# Reading an antibody interface against a Streptomyces plasmid stabilization protein

The target is a plasmid stabilization protein from Streptomyces, and the sequence here may be one domain of it.

Target sequence: MSAYRITFSAQARADLLALGELLAQEVLVGITAELGTDPHGGTSIERPLGGGPWDRVAFVAGWATVRYLVSEGPGIDPPVITVIRVIP

Starting antibody Fv: VH: EVQLVQSGAEVKKPGESLKISCKGSGYTFTDYEIAWVRQMPGKGLEWMGMIDPDDSATRYSPSFQGQVTISADKSITTAYLQWSSLKASDTAMYYCARILEHYMLILDYWGQGTLVTVSS VL: DIVMTQTPLSSPVTLGQPASISCRSSQSLLHSSGDTVLSWLQQRPGQPPRLLIYKASTRASGVPDRFSGSGAGTDFTLKISRVEAEDVGVYYCMQGLKPPPTFGGGTKVEIK

Backbone model:
Amino acid sequence: MSAYRITFSAQARADLLALGELLAQEVLVGITAELGTDPHGGTSIERPLGGGPWDRVAFVAGWATVRYLVSEGPGIDPPVITVIRVIP
Amino acid sequence: EVQLVQSGAEVKKPGESLKISCKGSGYTFTDYEIAWVRQMPGKGLEWMGMIDPDDSATRYSPSFQGQVTISADKSITTAYLQWSSLKASDTAMYYCARILEHYMLILDYWGQGTLVTVSS
Amino acid sequence: DIVMTQTPLSSPVTLGQPASISCRSSQSLLHSSGDTVLSWLQQRPGQPPRLLIYKASTRASGVPDRFSGSGAGTDFTLKISRVEAEDVGVYYCMQGLKPPPTFGGGTKVEIK
């Protein structure tokens, strides 16, 4: 099972800051545990407005909506999750 | 309080262009997607399409793809619906609505509507 | 597209009596999160639609408790326990599970 490298956009980092330390940590743990090895499973769906199956939305830590992109395939090692938004 | 305020009623002739607006206030505009819904006189509701103002990504109903353009200007918290060439069959009430959930399409706040009348 | 079918088309009721509106979807509205993505909207005469119920049974903010939603899967019901004059209008169900979101044909509630 491939491990995904997890990165954050500038806006995602701002979203996390706006949550405050305790809630941001809950979300970060959830992103790692729930998306980190299986970014296509669980509550993950293709974002309705996205351009393809790599543009995803998931429900994380039981309360947060996370929008993210999955970069994988030939020439991409390790595969990458880029968190775009974290919305409470 | 969350508000969506739409531009005023329009009376147009076939072939004319039109751009109507929906201004959001009382919330973080880029956190929520905006839908456009048509209601023809005496008829029900039809989803036309939607936009995420954060990245301007759009999705159109197949019935409206190529017929209208949905856009947003996040600097003034405004979404737009626009026609390049109106038809008489475009006569309708047009609503904007905010999408509450990011993975479910729930329309929680609605604009007051913009009546568009297209006649010779 | 998910087809939404409402019954009845018209529901004349006496003030103070209950009203019941049915909605059926052509496929399950259950999301993998466990939520059922069914909304009820109210449109009073000359007004925009207003969200009444979302996730099948959750009342939106400011909606009186005489409005209740129930159902799961493909069969849903909106109930008004005691109809008031301000409840006159057209009620729509709406699915938000799969784009494009789709609406029922509407049910007109009116006082007889």

The site combines strand residues V57, A58, F59, T65, R67, R85 and I87 with loop residues G42, T43, I45, R47, P48, L49, G50 and P88. Antibody residues carry a VH or VL label and are numbered sequentially along each chain. All structures and outcomes here are computed predictions, and none comes from an assay.

In the starting model, VH D31 and VH D54 form salt bridges with target R85, which also hydrogen-bonds to the backbone of VH T30. VH D52 pairs with target R47, and VH D55 with target R47 and R67. VH E33 and VH M50 rest against target L49, while CDR-H3 lies across the strands.

## CDR-H2 and the arginine-bearing loop

Let's talk about trial 1, VH I51Y with VH D52G. The pair badly hurts predicted binding, so the starting design remains the current lead. VH I51 only grazes target L49, whereas VH D52 supplies a salt bridge to target R47 that glycine cannot make. Losing that charge is a plausible cause, but the variant has no reliable pose, and the bulky tyrosine could also be responsible.

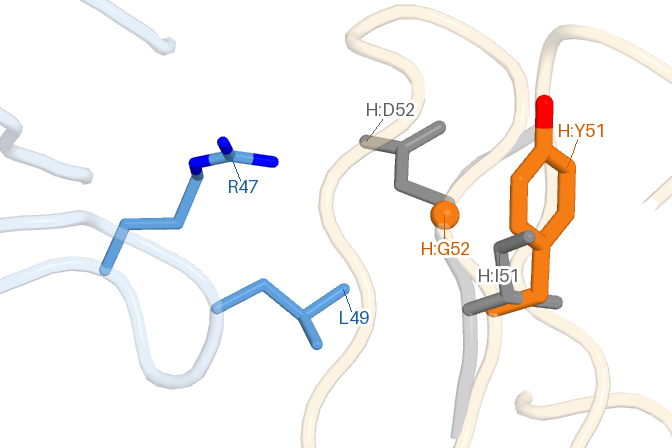
VH I51Y and VH D52G are laid onto the earlier pose near target R47 and L49, with old side chains gray, new ones orange and target residues blue. In every panel, a dashed line is a polar contact in that particular model; the text counts only contacts that most of the models share.

## CDR-H3 across the strands

Trial 2 is VH H102G, and the predicted outcome is a loss of affinity. The histidine sits against target T65 and I87. Glycine removes that side chain and makes the backbone more flexible. Either could matter, though the variant cannot be placed with confidence.

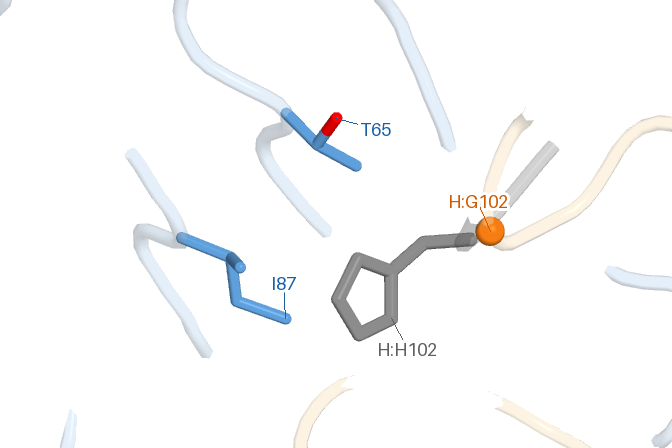
VH H102G is shown with target T65 and I87.

As a result of VH T30W and VH H102I in trial 3, predicted affinity decreases. VH T30 bonds to target R85 through its backbone, which tryptophan could do in principle, while isoleucine puts a branched hydrocarbon where histidine meets target T65 and I87. There is no trustworthy pose, and the two effects cannot be separated.

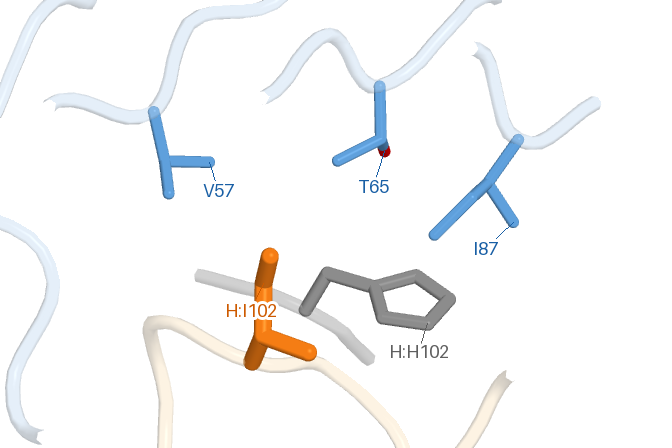
VH H102I is shown with target V57, T65 and I87.

Introduced into the current lead in trial 4, VH H102F produces a loss in modelled binding. Phenylalanine keeps a flat ring but is larger and lacks histidine's polar nitrogens. Its contacts are uncertain, but a ring alone seems insufficient beside target T65 and I87.

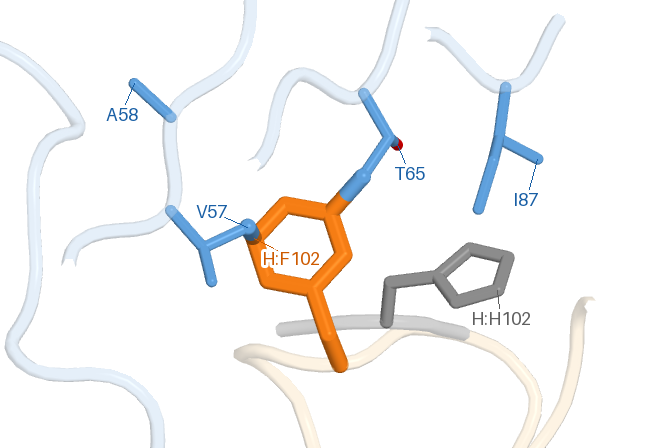
VH H102F is shown with target V57, A58, T65 and I87.

Trial 5 combines VH E101N and VH Y103L: probably a far better binder, going by the prediction. VH E101 has no steady contact, whereas the asparagine lies against target F59. Leucine keeps the tyrosine's contacts with target I45, V57 and F59 and adds A58. VH M104 now reaches target F59 too.

A smaller aliphatic side chain may settle more easily into this hydrophobic patch, and a neutral amide is cheaper to bury than a carboxylate. Neither swap is tested alone, and both carry forward into the current lead.

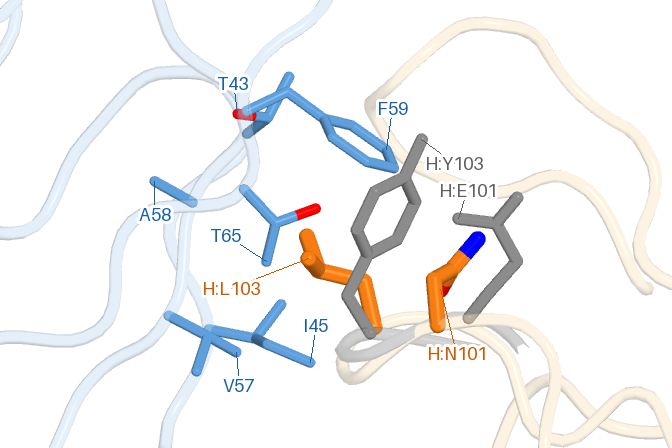
VH E101N and VH Y103L are shown with target T43, I45, V57, A58, F59 and T65.

Now take trial 6, VH D54K with VH L103N. It greatly weakens predicted binding and is dropped. Lysine replaces a salt-bridge partner of target R85 with a like charge. Asparagine is close to leucine in size but polar, a poor match for target I45, V57, A58 and F59. Both explanations are inferences, since no dependable pose emerges.

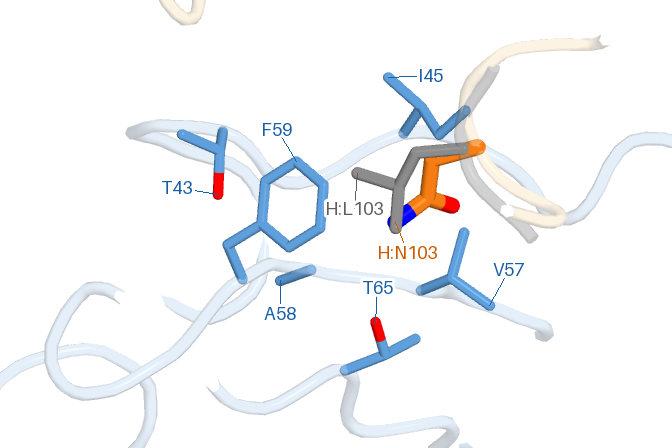
VH L103N is laid onto the earlier pose beside target T43, I45, V57, A58, F59 and T65.

## CDR-L3 and the neighbouring VH loops

For trial 7, VL P101I, the predicted outcome is a gain of affinity, and the variant becomes the current lead. Neither residue makes steady contact with the target. Elsewhere, VL S32 gains a hydrogen bond to the backbone of target T43, and VL P99 comes against target P48. The effect looks indirect: replacing a constrained proline may let the VL loops sit differently.

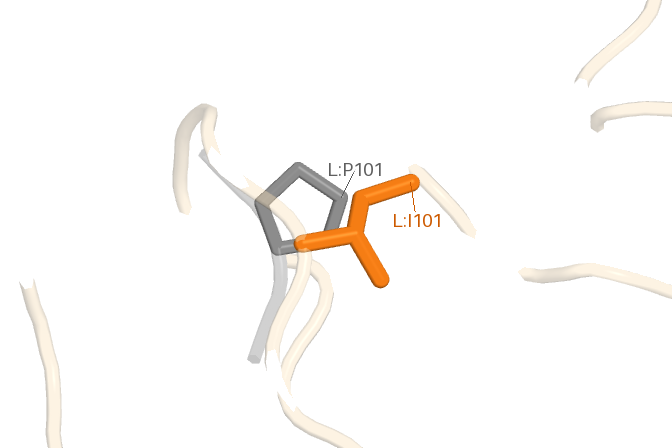
VL P101I is shown with no target residue close enough to draw.

With VH H102V in trial 8, computed affinity falls steeply. In the current lead the histidine touches target V57 and T65, but valine keeps only V57. VH M50 also loses target P48, and VL S32 loses its bond to target T43. Valine branches close to the backbone, which may disturb the loop enough to shift other contacts.

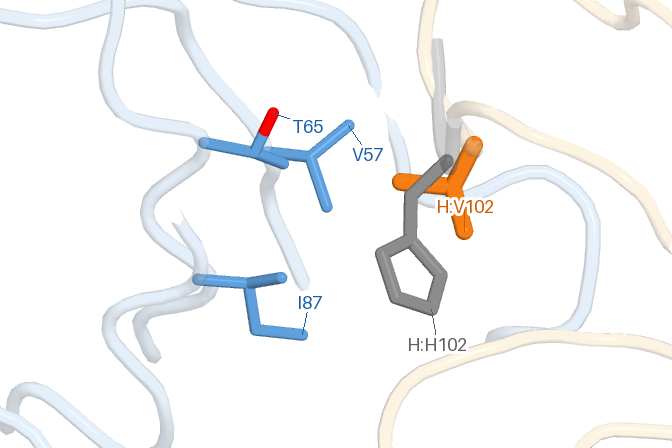
VH H102V is shown with target V57, T65 and I87.

Put into the current lead in trial 9, VH L103F and VL P99I produce a large loss in predicted binding. Phenylalanine keeps the leucine's partners and adds target T65, isoleucine still meets target P48, and VH R59 gains a hydrogen bond to the backbone of target G50. However, VH N101 loses target F59, VH H102 loses target T65, and VH M50 loses target P48. The larger ring may displace its neighbours, though the VL swap could contribute.

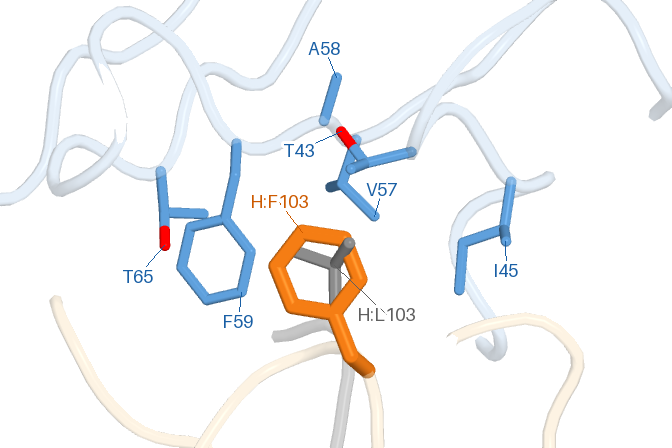
VH L103F is shown with target T43, I45, V57, A58, F59 and T65.

Trial 10 pairs VH I51M with VH L103F: expect a far worse binder. Methionine, like isoleucine, only brushes target L49. This time phenylalanine misses target A58, and both VH N101 and VL S33 come away from target F59. Two large losses share VH L103F, which suggests that the patch prefers leucine to a ring, although neither trial isolates it.

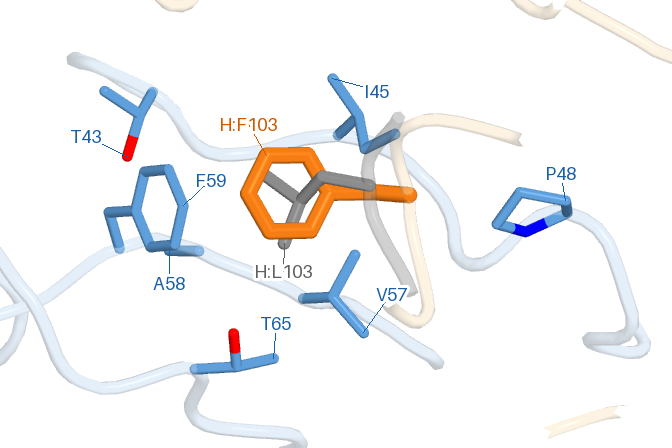
VH L103F is shown with target T43, I45, P48, V57, A58, F59 and T65.

## The acidic residues of CDR-H2 and CDR-H1

Let's look at VH D52L with VH D55G, trial 11. Predicted binding suffers heavily, and the current lead stands. Both aspartates pair with target R47, and VH D55 also pairs with target R67. Neither replacement can form a salt bridge, so the likely cost is leaving these arginines without partners. The model gives no reliable pose to check this against.

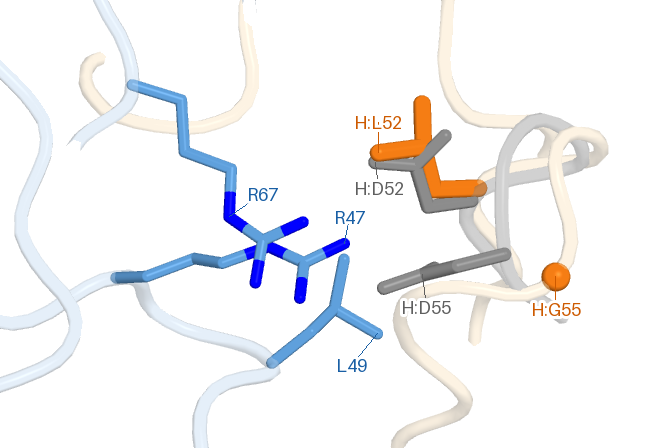
VH D52L and VH D55G are laid onto the earlier pose near target R47, L49 and R67.

Trial 12 brings VH D31N and VH E33Y, and the prediction is a gain of affinity. Asparagine trades the salt bridge to target R85 for a hydrogen bond and stays against target I87. Tyrosine covers target P48 as well as L49, where glutamate meets only L49. VH L103 also gains target T43, and VL S32 bonds to the backbone of target G42.

An aromatic ring generally suits proline and leucine better than a carboxylate does, and target R85 still has VH D54 as a charged partner. The credit belongs to the pair, and both swaps join the current lead.

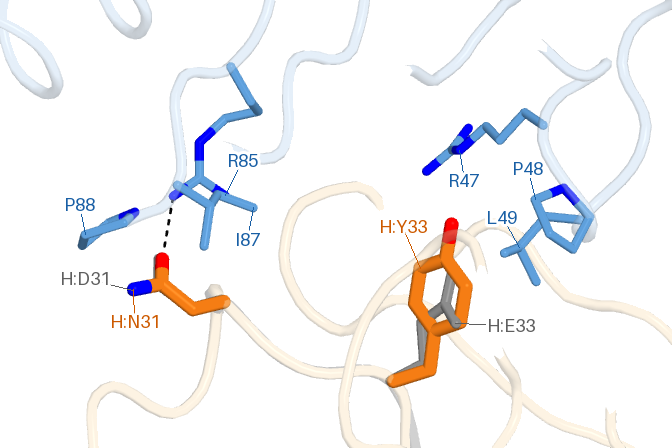
VH D31N and VH E33Y are shown with target R47, P48, L49, R85, I87 and P88.

## Around target F59 and P48

After VH H102A and VH M104L in trial 13, predicted affinity holds, so the current lead stays. Alanine keeps target V57 and exchanges T65 for P48, while leucine takes over methionine's contact with target F59. Unlike earlier variants, this one tolerates losing the histidine, perhaps because alanine fits differently or because the surrounding design has changed.

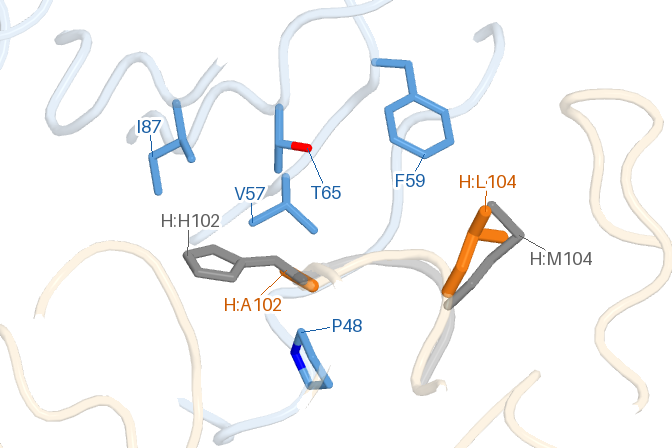
VH H102A and VH M104L are shown with target P48, V57, F59, T65 and I87.

Introduced into the current lead in trial 14, VL S33R produces no net change in modelled binding and is not kept. Arginine retains serine's contact with target F59 and adds T43. There seems to be room for a long side chain here, but little reward for it.

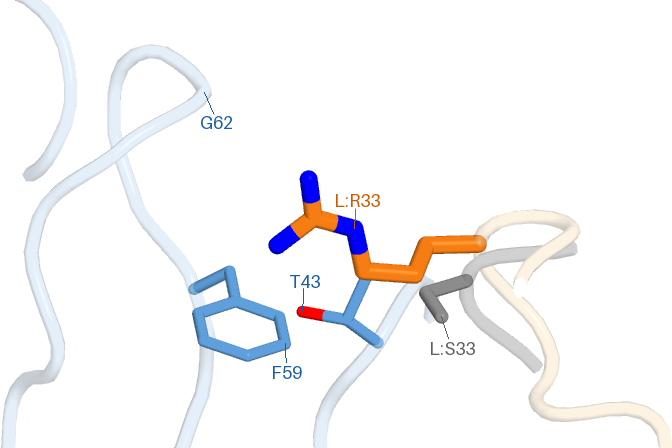
VL S33R is shown with target T43, F59 and G62.

Trial 15, VH H102S with VL S33V, is probably a neutral change according to the model, and is also set aside. Serine touches target P48 and V57 in place of histidine's V57 and T65, and valine keeps target F59 while adding T43. Meanwhile VH L103 loses target T43, and VL S32 loses its bond to target G42. These gains and losses may cancel.

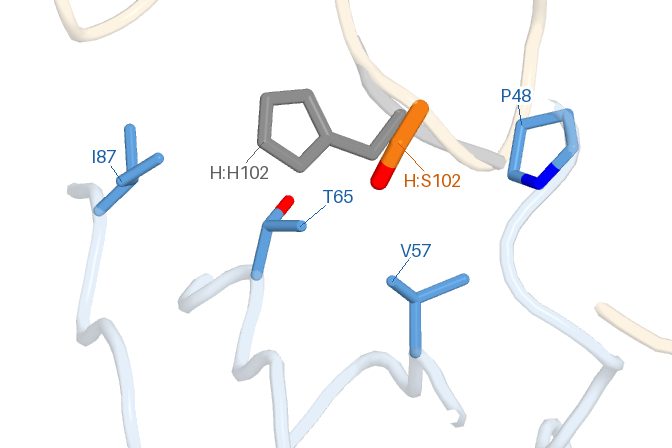
VH H102S is shown with target P48, V57, T65 and I87.

Consider trial 16, VH H102A with VL P99A. It leaves predicted binding about the same, and the current lead stays. VH A102 again meets target P48 and V57, but VL A99 gives up the proline's contact with target P48. VH L105 also leaves target P48 and VL S32 loses target G42, while VL H31 gains target F59. The proline's contact appears dispensable in this combination.

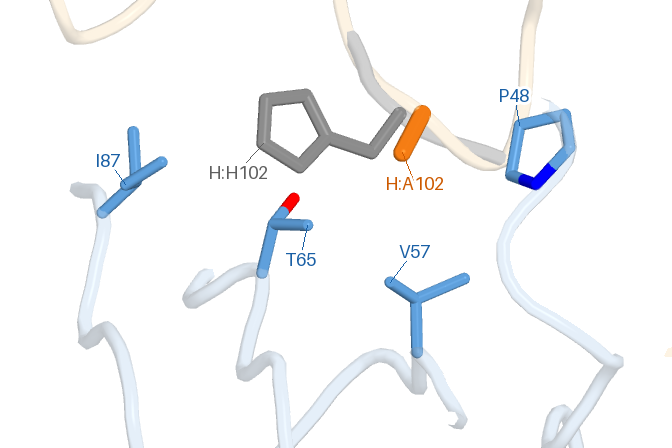
VH H102A is shown with target P48, V57, T65 and I87.

For VH I51V with VL P99E in trial 17, the predicted outcome is a large loss of affinity. Valine skims target L49 just as isoleucine does, and glutamate hardly reaches the proline's partner, target P48. Packing is also lost between VH M50 and target P48, VH D52 and target L49, and VH D54 and target R85. A charge may be unwelcome beside target P48, or VH I51 may support the shape of CDR-H2. This trial cannot tell the two apart.

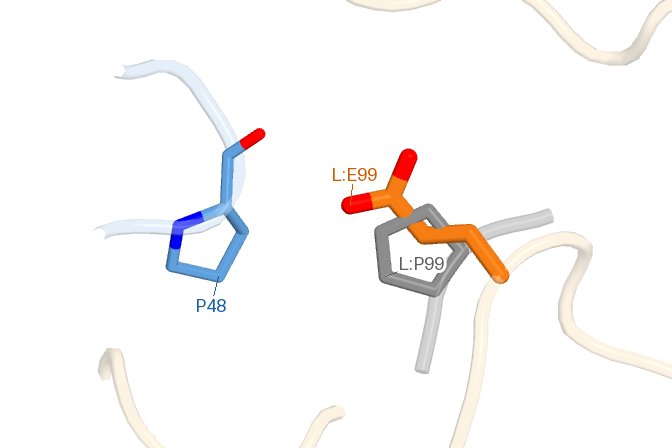
VL P99E is shown with target P48.

## What this target wants from a binder

The best design overall comes from trial 12 and is predicted to bind far better than the start. It carries VH D31N, VH E33Y, VH E101N, VH Y103L and VL P101I.

Final sequence: VH: EVQLVQSGAEVKKPGESLKISCKGSGYTFTNYYIAWVRQMPGKGLEWMGMIDPDDSATRYSPSFQGQVTISADKSITTAYLQWSSLKASDTAMYYCARILNHLMLILDYWGQGTLVTVSS VL: DIVMTQTPLSSPVTLGQPASISCRSSQSLLHSSGDTVLSWLQQRPGQPPRLLIYKASTRASGVPDRFSGSGAGTDFTLKISRVEAEDVGVYYCMQGLKPPITFGGGTKVEIK

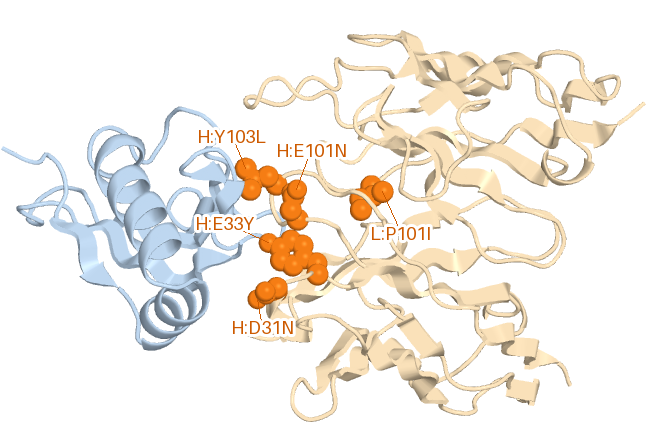
The whole final complex is shown with the target pale blue, the binder pale orange and side chains that differ from the start as orange spheres.

The predictions favor acids at VH 52, 54 and 55, facing target R47, R67 and R85. Every variant that removes one fares far worse, though always with two swaps at once. Over target I45, V57, A58 and F59, they favor leucine at VH 103 together with neutral asparagine at VH 101. They also favor tyrosine at VH 33 over target P48 and L49, paired with asparagine at VH 31, and isoleucine at VL 101, away from direct contact.

Histidine is the safest predicted choice at VH 102. Alanine and serine are tolerated in later paired swaps, whereas glycine, phenylalanine and valine each lose ground alone in earlier designs. VL 33 accepts quite different side chains. On the weaker evidence of paired swaps, the predictions argue against an aromatic or polar residue at VH 103, an acid at VL 99, and replacing VH I51.